# A helical minibinder against a Cytophagales HEPN domain protein

The starting design is a 93-residue minibinder that lays two helices across a mostly helical face of its target, a HEPN domain-containing protein from Cytophagales.

Target sequence: MNDIIAKYLERAESALDAADVLLENDQNLALANRSYYAIFYCICALLLTERIVTKKHEGARVKFHELFVKTGRFSKDAGRMLERNFEARQSADYDMETEITKEQAQLLLHDARAFYQLTLDYFTQHPPVENQ

Starting design: MTKEEKAARHVRNDMAWADELNAEYGDLIASGGSAEEMDDLAADVAEALNDLPYGMETLKILINATGSEALKRLYRRASVKLEALKRLDRRLR

Folding the sequences together gives this model.
């Protein structure tokens, strides 16, 4: 469990690092993908603390809201960060006419970094339990 | 860490992930893995195929900006791994 959580958090960090490079190079549609995936990998790590393993994006979002937002473990603001990033990624992938300004890209990345920090803070306050 | 070092780490980690997935396929073939195990592997391969190209794109941006020969060599090795993942994905369909 701890090794898998660490891999998800590493992937989240790498997604944020890639998003920085994409932002500096005005690749805003690609940034929306990386920004959302940073949050998605955080959610995967969090769900493992509840012994939920899912690789399906819709299921992961539903379970995060149910187990972490509705319960107060994460704020409603954190839920909005997730939903803004999900919607931006959906728009970038589905609507070929989608344009994301640099200012919008900066806001998406700010959401993802904030979510990542909230996730790290959560694991500091609730260290993963060693199994076996 | 510099942006170059972070991008290289990302791509090397994804290349190692690709190697693990190919080894897992070999193990499942040898052991007669279940349909569920094959479906789980297919999902992991799809996720790696979504991740590795973004790492490679950041390498390409940094190569264009710096001319780094080390990053060029890494990009070529990553391209080989990307093709191996694509072949694995086709086998799993």
């Amino acid at each position: 469990m701890n090794d898998i959580i660490a891999k998800y958090l590493e992937r989240a960090e790498s997604a944020l690092d890639a998003a920085d490079v994409l932002l500096e190079n005005d690749q805003n549609l690609a940034l929306a993908n990386r920004s959302y995936y940073a949050i998605f990998y955080c959610i995967c790590a969090l769900l493992l603390t509840e012994r939920i393993v899912t690789k399906k994006h819709e299921g992961a979002r539903v379970k995060f809201h149910e187990l972490f937002v509705k319960t107060g473990r994460f704020s409603k603001d954190a839920g909005r960060m997730l939903e803004r990033n999900f919607e931006a990624r959906q728009s970038a992938d589905y609507d070929m006419e989608t344009e994301i300004t640099k200012e919008q890209a900066q806001l998406l990345l700010h959401d993802a970094r904030a979510f990542y920090q909230l996730t790290l803070d959560y694991f500091t306050q609730h260290p993963p339990v060693e199994n076996q | 860490m510099t942006k170059e070092e972070k991008a290289a780490r990302h791509v090397r980690n994804d290349m190692a992930w690709a190697d693990e997935l190919n080894a897992e396929y070999g193990d499942l073939i040898a052991s007669g893995g279940s349909a569920e195990e094959m479906d789980d592997l297919a999902a992991d391969v799809a996720e790696a195929l979504n991740d590795l190209p973004y790492g490679m794109e950041t390498l390409k941006i940094l190569i264009n900006a710096t001319g780094s020969e080390a990053l060029k060599r890494l990009y070529r090795r990553a391209s080989v791994k990307l093709e191996a993942l694509k072949r694995l994905d086709r086998r799993l369909r």

All structures and effects described here come from a structural model, so they are plausible predictions that no experiment has checked.

The binder's first helix makes largely polar contacts along the target from E10 to E24. Its second helix runs from the target loop carrying K55, past the target's Y37, Y41 and R34, to a nonpolar patch around A18 and V21. Each round alters the current lead, the best design so far, and is judged against it.

## The second helix and the nonpolar patch

Round 1 makes the change T58Y, at a binder threonine that rests against the target's A18 and V21. The result is a large predicted loss. The variant cannot be placed reliably on the target, so there are no new contacts to read, but a tyrosine ring is probably too big for the space between these helices.

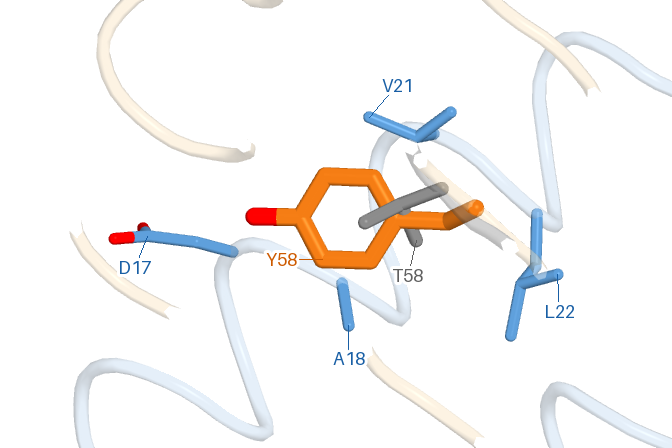
T58Y beside the target's D17, A18, V21 and L22, with the old side chain in gray, the new one in orange and target residues in blue. Throughout, dashed lines are the polar contacts of just the one model drawn; the discussion ignores those that don't recur across predictions.

Round 2 tries R9K+Y54E. The binder's R9 forms salt bridges with the target's E13 and D17, while Y54 lies over the target's A30, N33 and R34 and hydrogen-bonds to N33. This too gives a large predicted loss, with no trustworthy binding geometry. Lysine keeps the charge at position 9, so the likelier cause is trading a broad ring for a carboxylate that is costly to bury, though the pair does not separate the two.

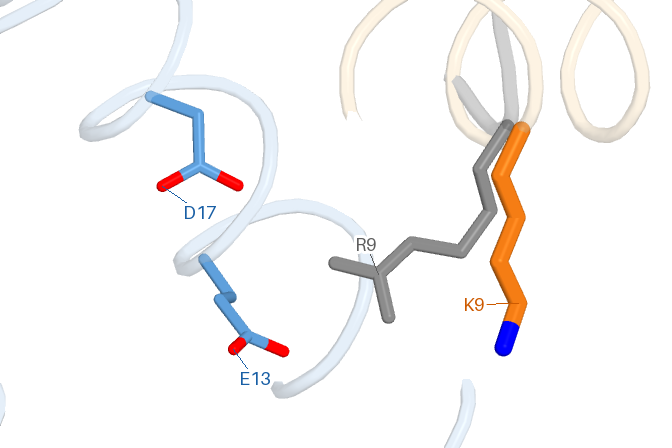
R9K near the target's E13 and D17, with the variant laid onto the earlier design's pose.

Round 3 introduces E57L, where the binder's glutamate has no lasting contact with the target. A large predicted gain follows, and the variant becomes the current lead. The leucine reaches the target's L22, probably extending the hydrophobic contact while removing a charge from its edge.

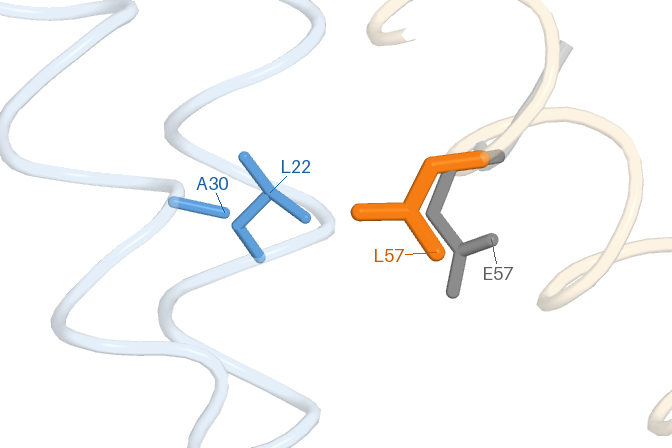
E57L with the target's L22 and A30.

In round 4, E47V+T58V replaces a glutamate that only grazes the target's Y37, F40, Y41 and H57, and a threonine now touching its V21. The pair brings a predicted gain and is carried forward. V47 meets the target's Y41, and V58 sits against its A18, V21 and L22. Valine is shaped like threonine but lacks the hydroxyl, which should suit that patch, although either change could be responsible. Elsewhere, the binder's H10 and N50 gain hydrogen bonds to the target's D17 and N33 respectively, as K6 and Y54 lose their polar links to those residues.

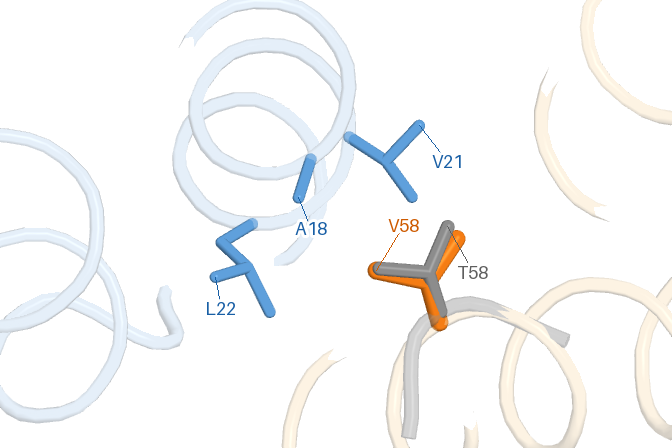
T58V with the target's A18, V21 and L22.

## The middle of the interface

Round 5 tests W17R, at a tryptophan lying against the target's R11. The prediction is essentially unchanged, so the lead stays. Arginine keeps that contact and hydrogen-bonds to the target's Y41, but its positive charge so close to R11 may cancel the benefit.

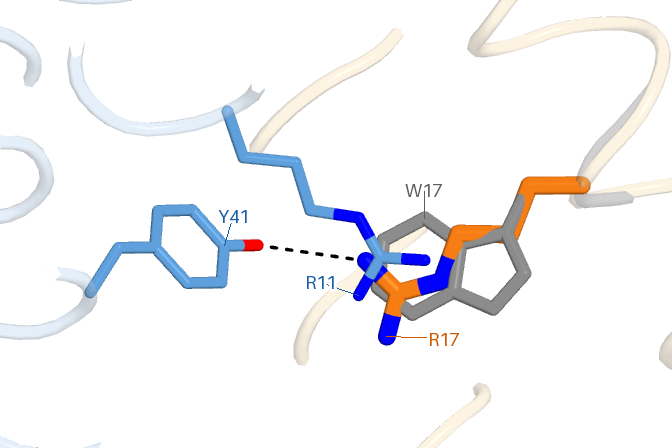
W17R with the target's R11 and Y41.

Round 6 combines K3T+Y54L. The binder's K3 pairs with the target's E24, and Y54 covers its A30, N33 and R34. There is neither a predicted gain nor a loss. T3 gives up the salt bridge and just brushes the target's V21, while L54 still meets N33 and R34. Set beside round 2, this suggests that position 54 needs a side chain able to cover that surface, with or without a ring.

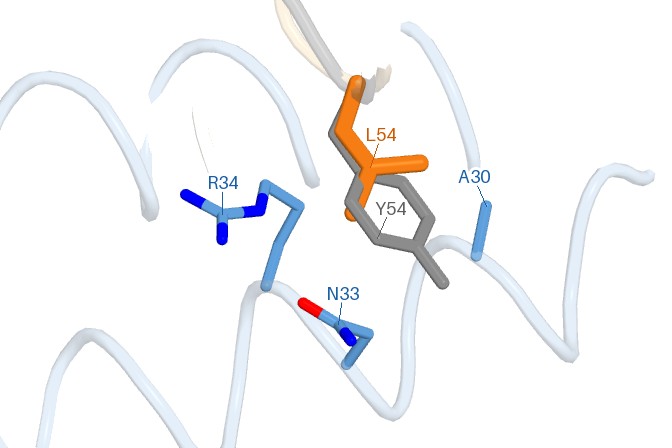
Y54L with the target's A30, N33 and R34.

Round 7 makes D51I+I61Q. The binder's D51 has a salt bridge to the target's R34 and a hydrogen bond to its Y41, and I61 leans on the target's V21 and N25. The predicted loss is large. The binder shifts, bringing I51 against the target's L22, leaving Q61 without a stable partner, and breaking packing with the target's K55 and Y41. The aspartate's directional bonds may hold the helix in register, but losing the nonpolar isoleucine could also contribute.

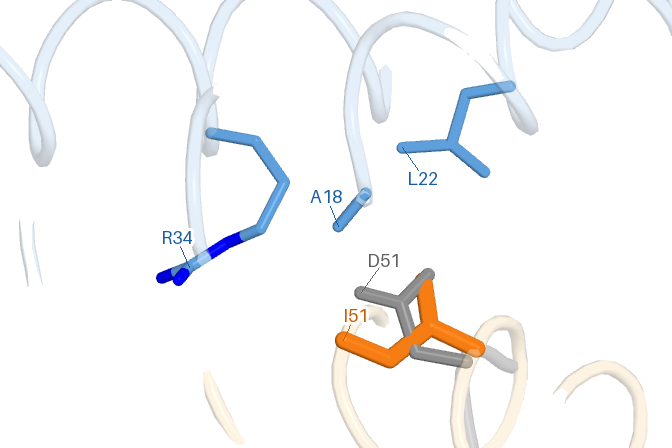
D51I with the target's A18, L22 and R34, with the old binder laid onto the new pose.

## The K55 loop, the first helix and their surroundings

Round 8 shortens a binder aspartate that touches the target's K55, with D40A. The variant comes out level with the current lead. Alanine hardly reaches the lysine, so this peripheral contact appears to contribute little.

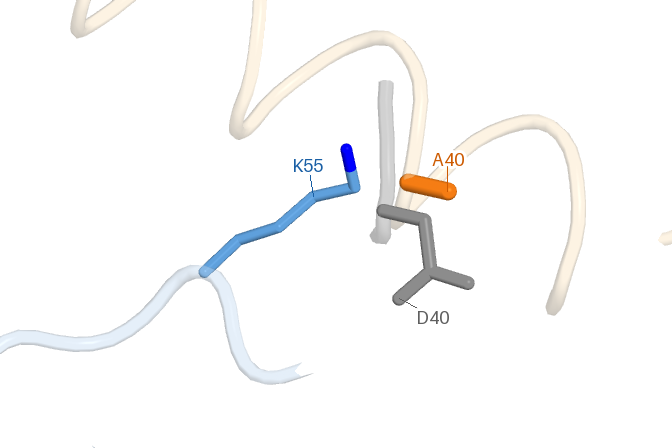
D40A with the target's K55.

Round 9 turns to H10Q+N13A. The binder's H10 contacts the target's S14 and hydrogen-bonds to its D17, while N13 only skims its E10. Again the prediction holds steady. Q10 retains the S14 contact alone and A13 has no regular partner, which suggests that the histidine's hydrogen bond is dispensable, perhaps because water can replace it.

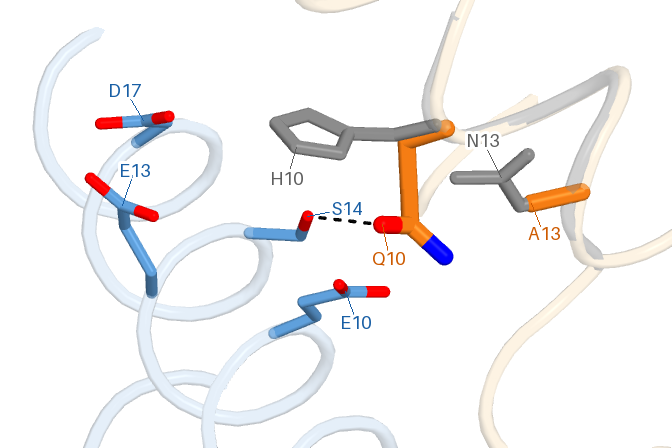
H10Q+N13A with the target's E10, E13, S14 and D17.

In round 10, K6R+Y54H alters a lysine just within reach of the target's D17 and the tyrosine over its A30, N33 and R34. No appreciable difference is predicted. R6 forms a salt bridge with D17, and H54 keeps the tyrosine's partners. A smaller ring seems to cover this surface adequately, and the added ion pair shows no evident benefit.

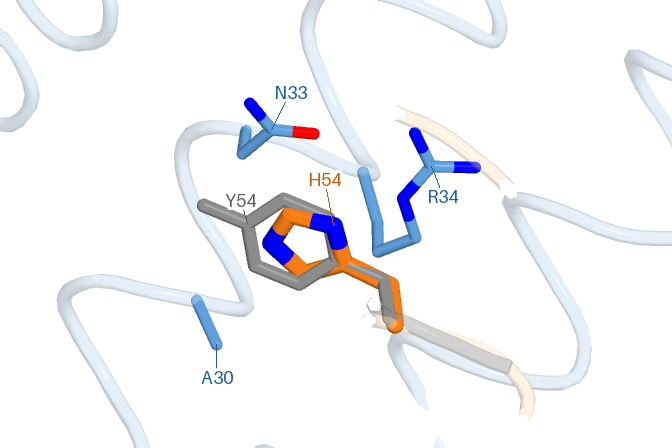
Y54H with the target's A30, N33 and R34.

Round 11 tries N13Y, enlarging the binder asparagine that skims the target's E10. The outcome is a tie with the lead. The tyrosine lies against the target's E10 and R11 and hydrogen-bonds to R11, and the contacts do not explain why this earns nothing.

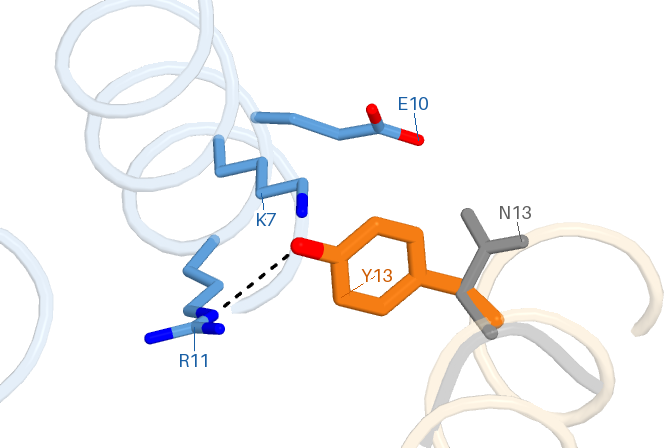
N13Y with the target's K7, E10 and R11.

Round 12 alters both ends of the second helix's footprint with D44G+I61K. The binder's D44 forms a salt bridge with the target's K55, and I61 touches its V21 and N25. Together they produce a predicted loss. G44 loses its hold, although the binder's D40 takes up a bridge to K55, and K61 trades the target's V21 for Q27 while staying by N25. Glycine may weaken the helix, and lysine may suit the border of a nonpolar patch poorly, but neither effect is isolated.

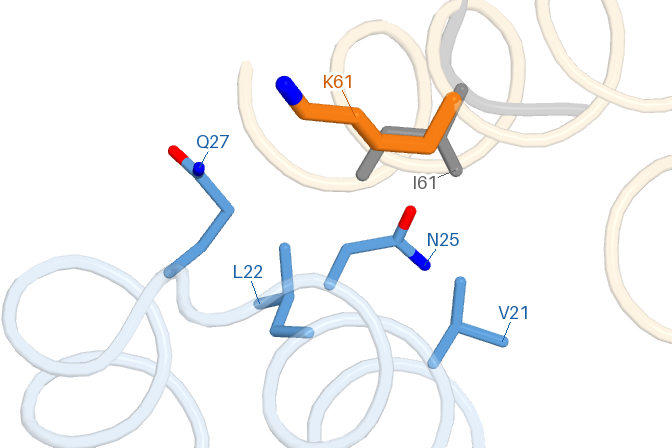
I61K with the target's V21, L22, N25 and Q27.

Round 13 brings R9F+N13D. In the current lead, R9 only brushes the target's E13 and D17, and N13 its E10. The predicted effect is neutral. Neither new side chain engages the target consistently, so both positions appear marginal in this lead.

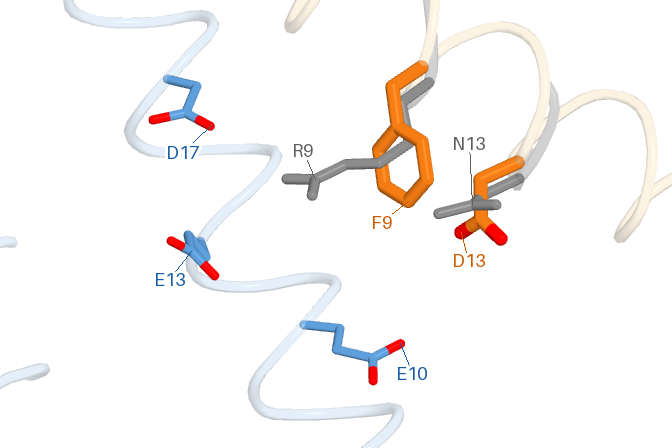
R9F+N13D with the target's E10, E13 and D17.

Round 14 is D39G, at a binder aspartate paired with the target's K56. This leaves the prediction about where it was. Glycine makes no lasting contact, so the salt bridge is probably worth little, as is common for ion pairs at the watery rim of an interface.

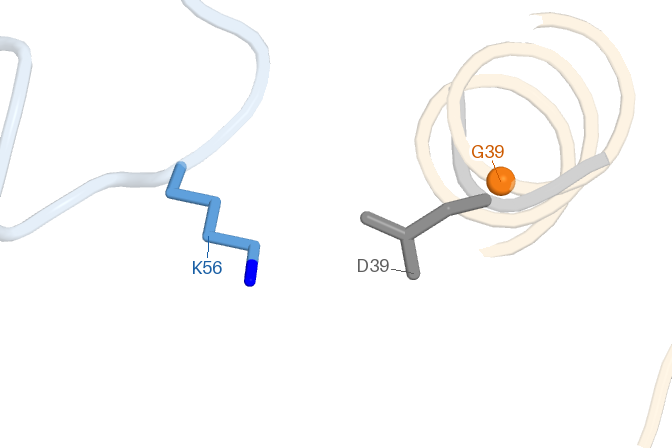
D39G with the target's K56.

With H10Y, round 15 revisits the histidine that contacts the target's S14 and D17. Variant and lead are about even. Tyrosine reproduces those contacts, including the hydrogen bond to D17, and the binder's K6 regains its bridge to that residue. One polar ring apparently stands in for the other.

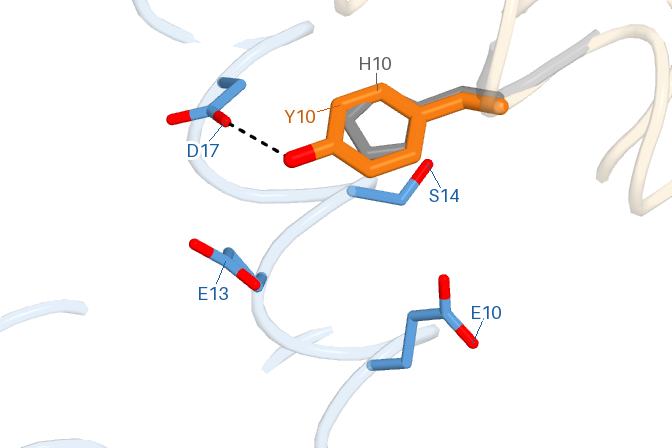
H10Y with the target's E10, E13, S14 and D17.

Round 16 makes H10N+A43D, changing the same histidine and an alanine that sits against the target's K55. No clear predicted gain or loss emerges, and the lead is still the design from round 4. N10 keeps the contact with the target's S14 and the hydrogen bond to its D17, while D43 touches K55 and bridges to the target's K56. The cost of stripping water from those charges may offset their attraction.

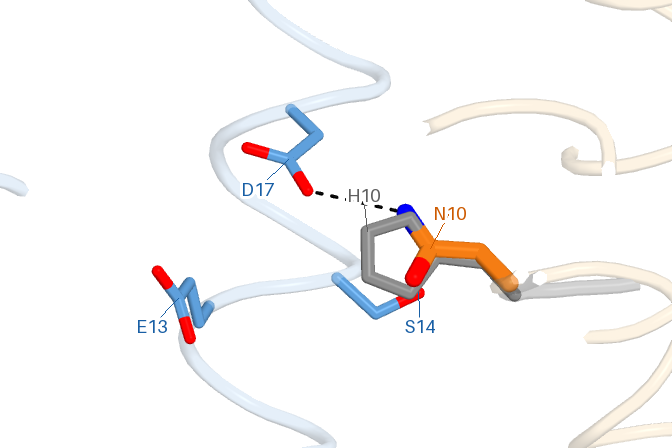
H10N with the target's E13, S14 and D17.

## Around the target's H57 and S14

Round 17 tests V47N+P53T. The binder's V47 rests on the target's Y41, and P53 has no regular contact with the target. This yields a predicted gain, and both changes enter the lead. N47 lies against the target's Y37 and hydrogen-bonds to its H57 and the backbone of its K55, while the binder's A43 now also reaches the target's K56. A neutral amide seems well matched to the polar groups among these rings. T53 stays off the interface, but replacing a proline may steady the helix, so the credit cannot be assigned to either change.

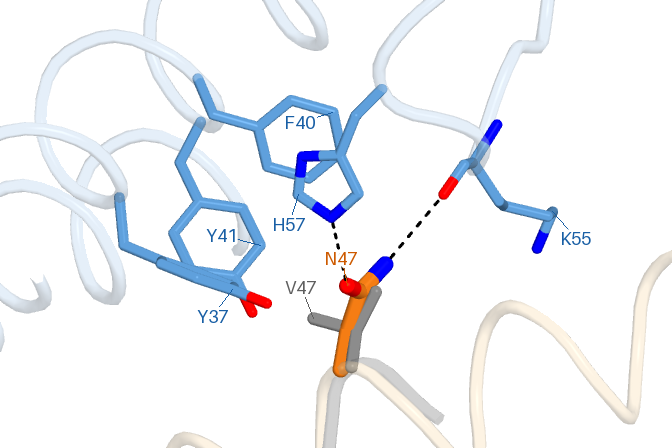
V47N with the target's Y37, F40, Y41, K55 and H57.

Round 18 applies H10F+D40N to the histidine by the target's S14 and D17 and the aspartate by its K55. The prediction scarcely moves, and neither change is kept. F10 loses the hydrogen bond but touches the target's S14, D17 and A18, and N40 stays against K55. Added nonpolar contact may simply make up for the lost bond.

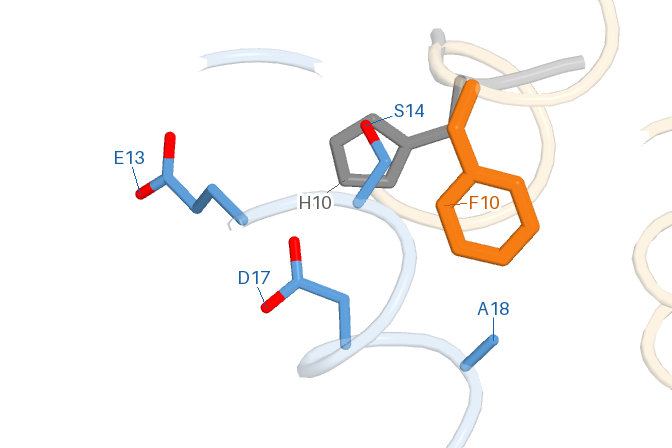
H10F with the target's E13, S14, D17 and A18.

## The interface as a whole

The best design of the series is the lead from round 17. It carries E47N+P53T+E57L+T58V, with a large predicted gain over the start and a confidently modelled interface.

Final design: MTKEEKAARHVRNDMAWADELNAEYGDLIASGGSAEEMDDLAADVANALNDLTYGMLVLKILINATGSEALKRLYRRASVKLEALKRLDRRLR

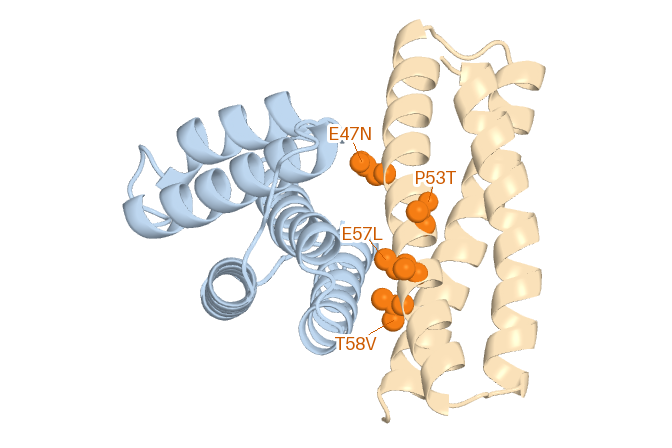
The whole final complex, with the target in pale blue, the binder in pale orange and the side chains that differ from the start as orange spheres.

The predictions favor a binder anchored by its second helix. Against the target's A18, V21 and L22, they prefer aliphatic side chains of the right size: leucine at binder position 57, the only change to give a gain by itself, and a compact residue such as valine at 58. Isoleucine at 61 and aspartate at 44 and 51 look worth keeping, the last for its bonds to the target's R34 and Y41, though the evidence comes from paired changes. Binder position 54 accepts tyrosine, histidine or leucine over the target's N33 and R34. Asparagine at 47, bonded to the target's H57 and K55 backbone, is favored together with threonine in place of proline at 53.

The first helix and binder positions 39, 40 and 43 tolerate the varied side chains tried on the later leads, and extra salt bridges there bring no evident reward. The predictions argue against a bulky ring at 58 and, less certainly, against an acid at 54, a nonpolar residue at 51, glycine at 44, or a polar or charged side chain at 61.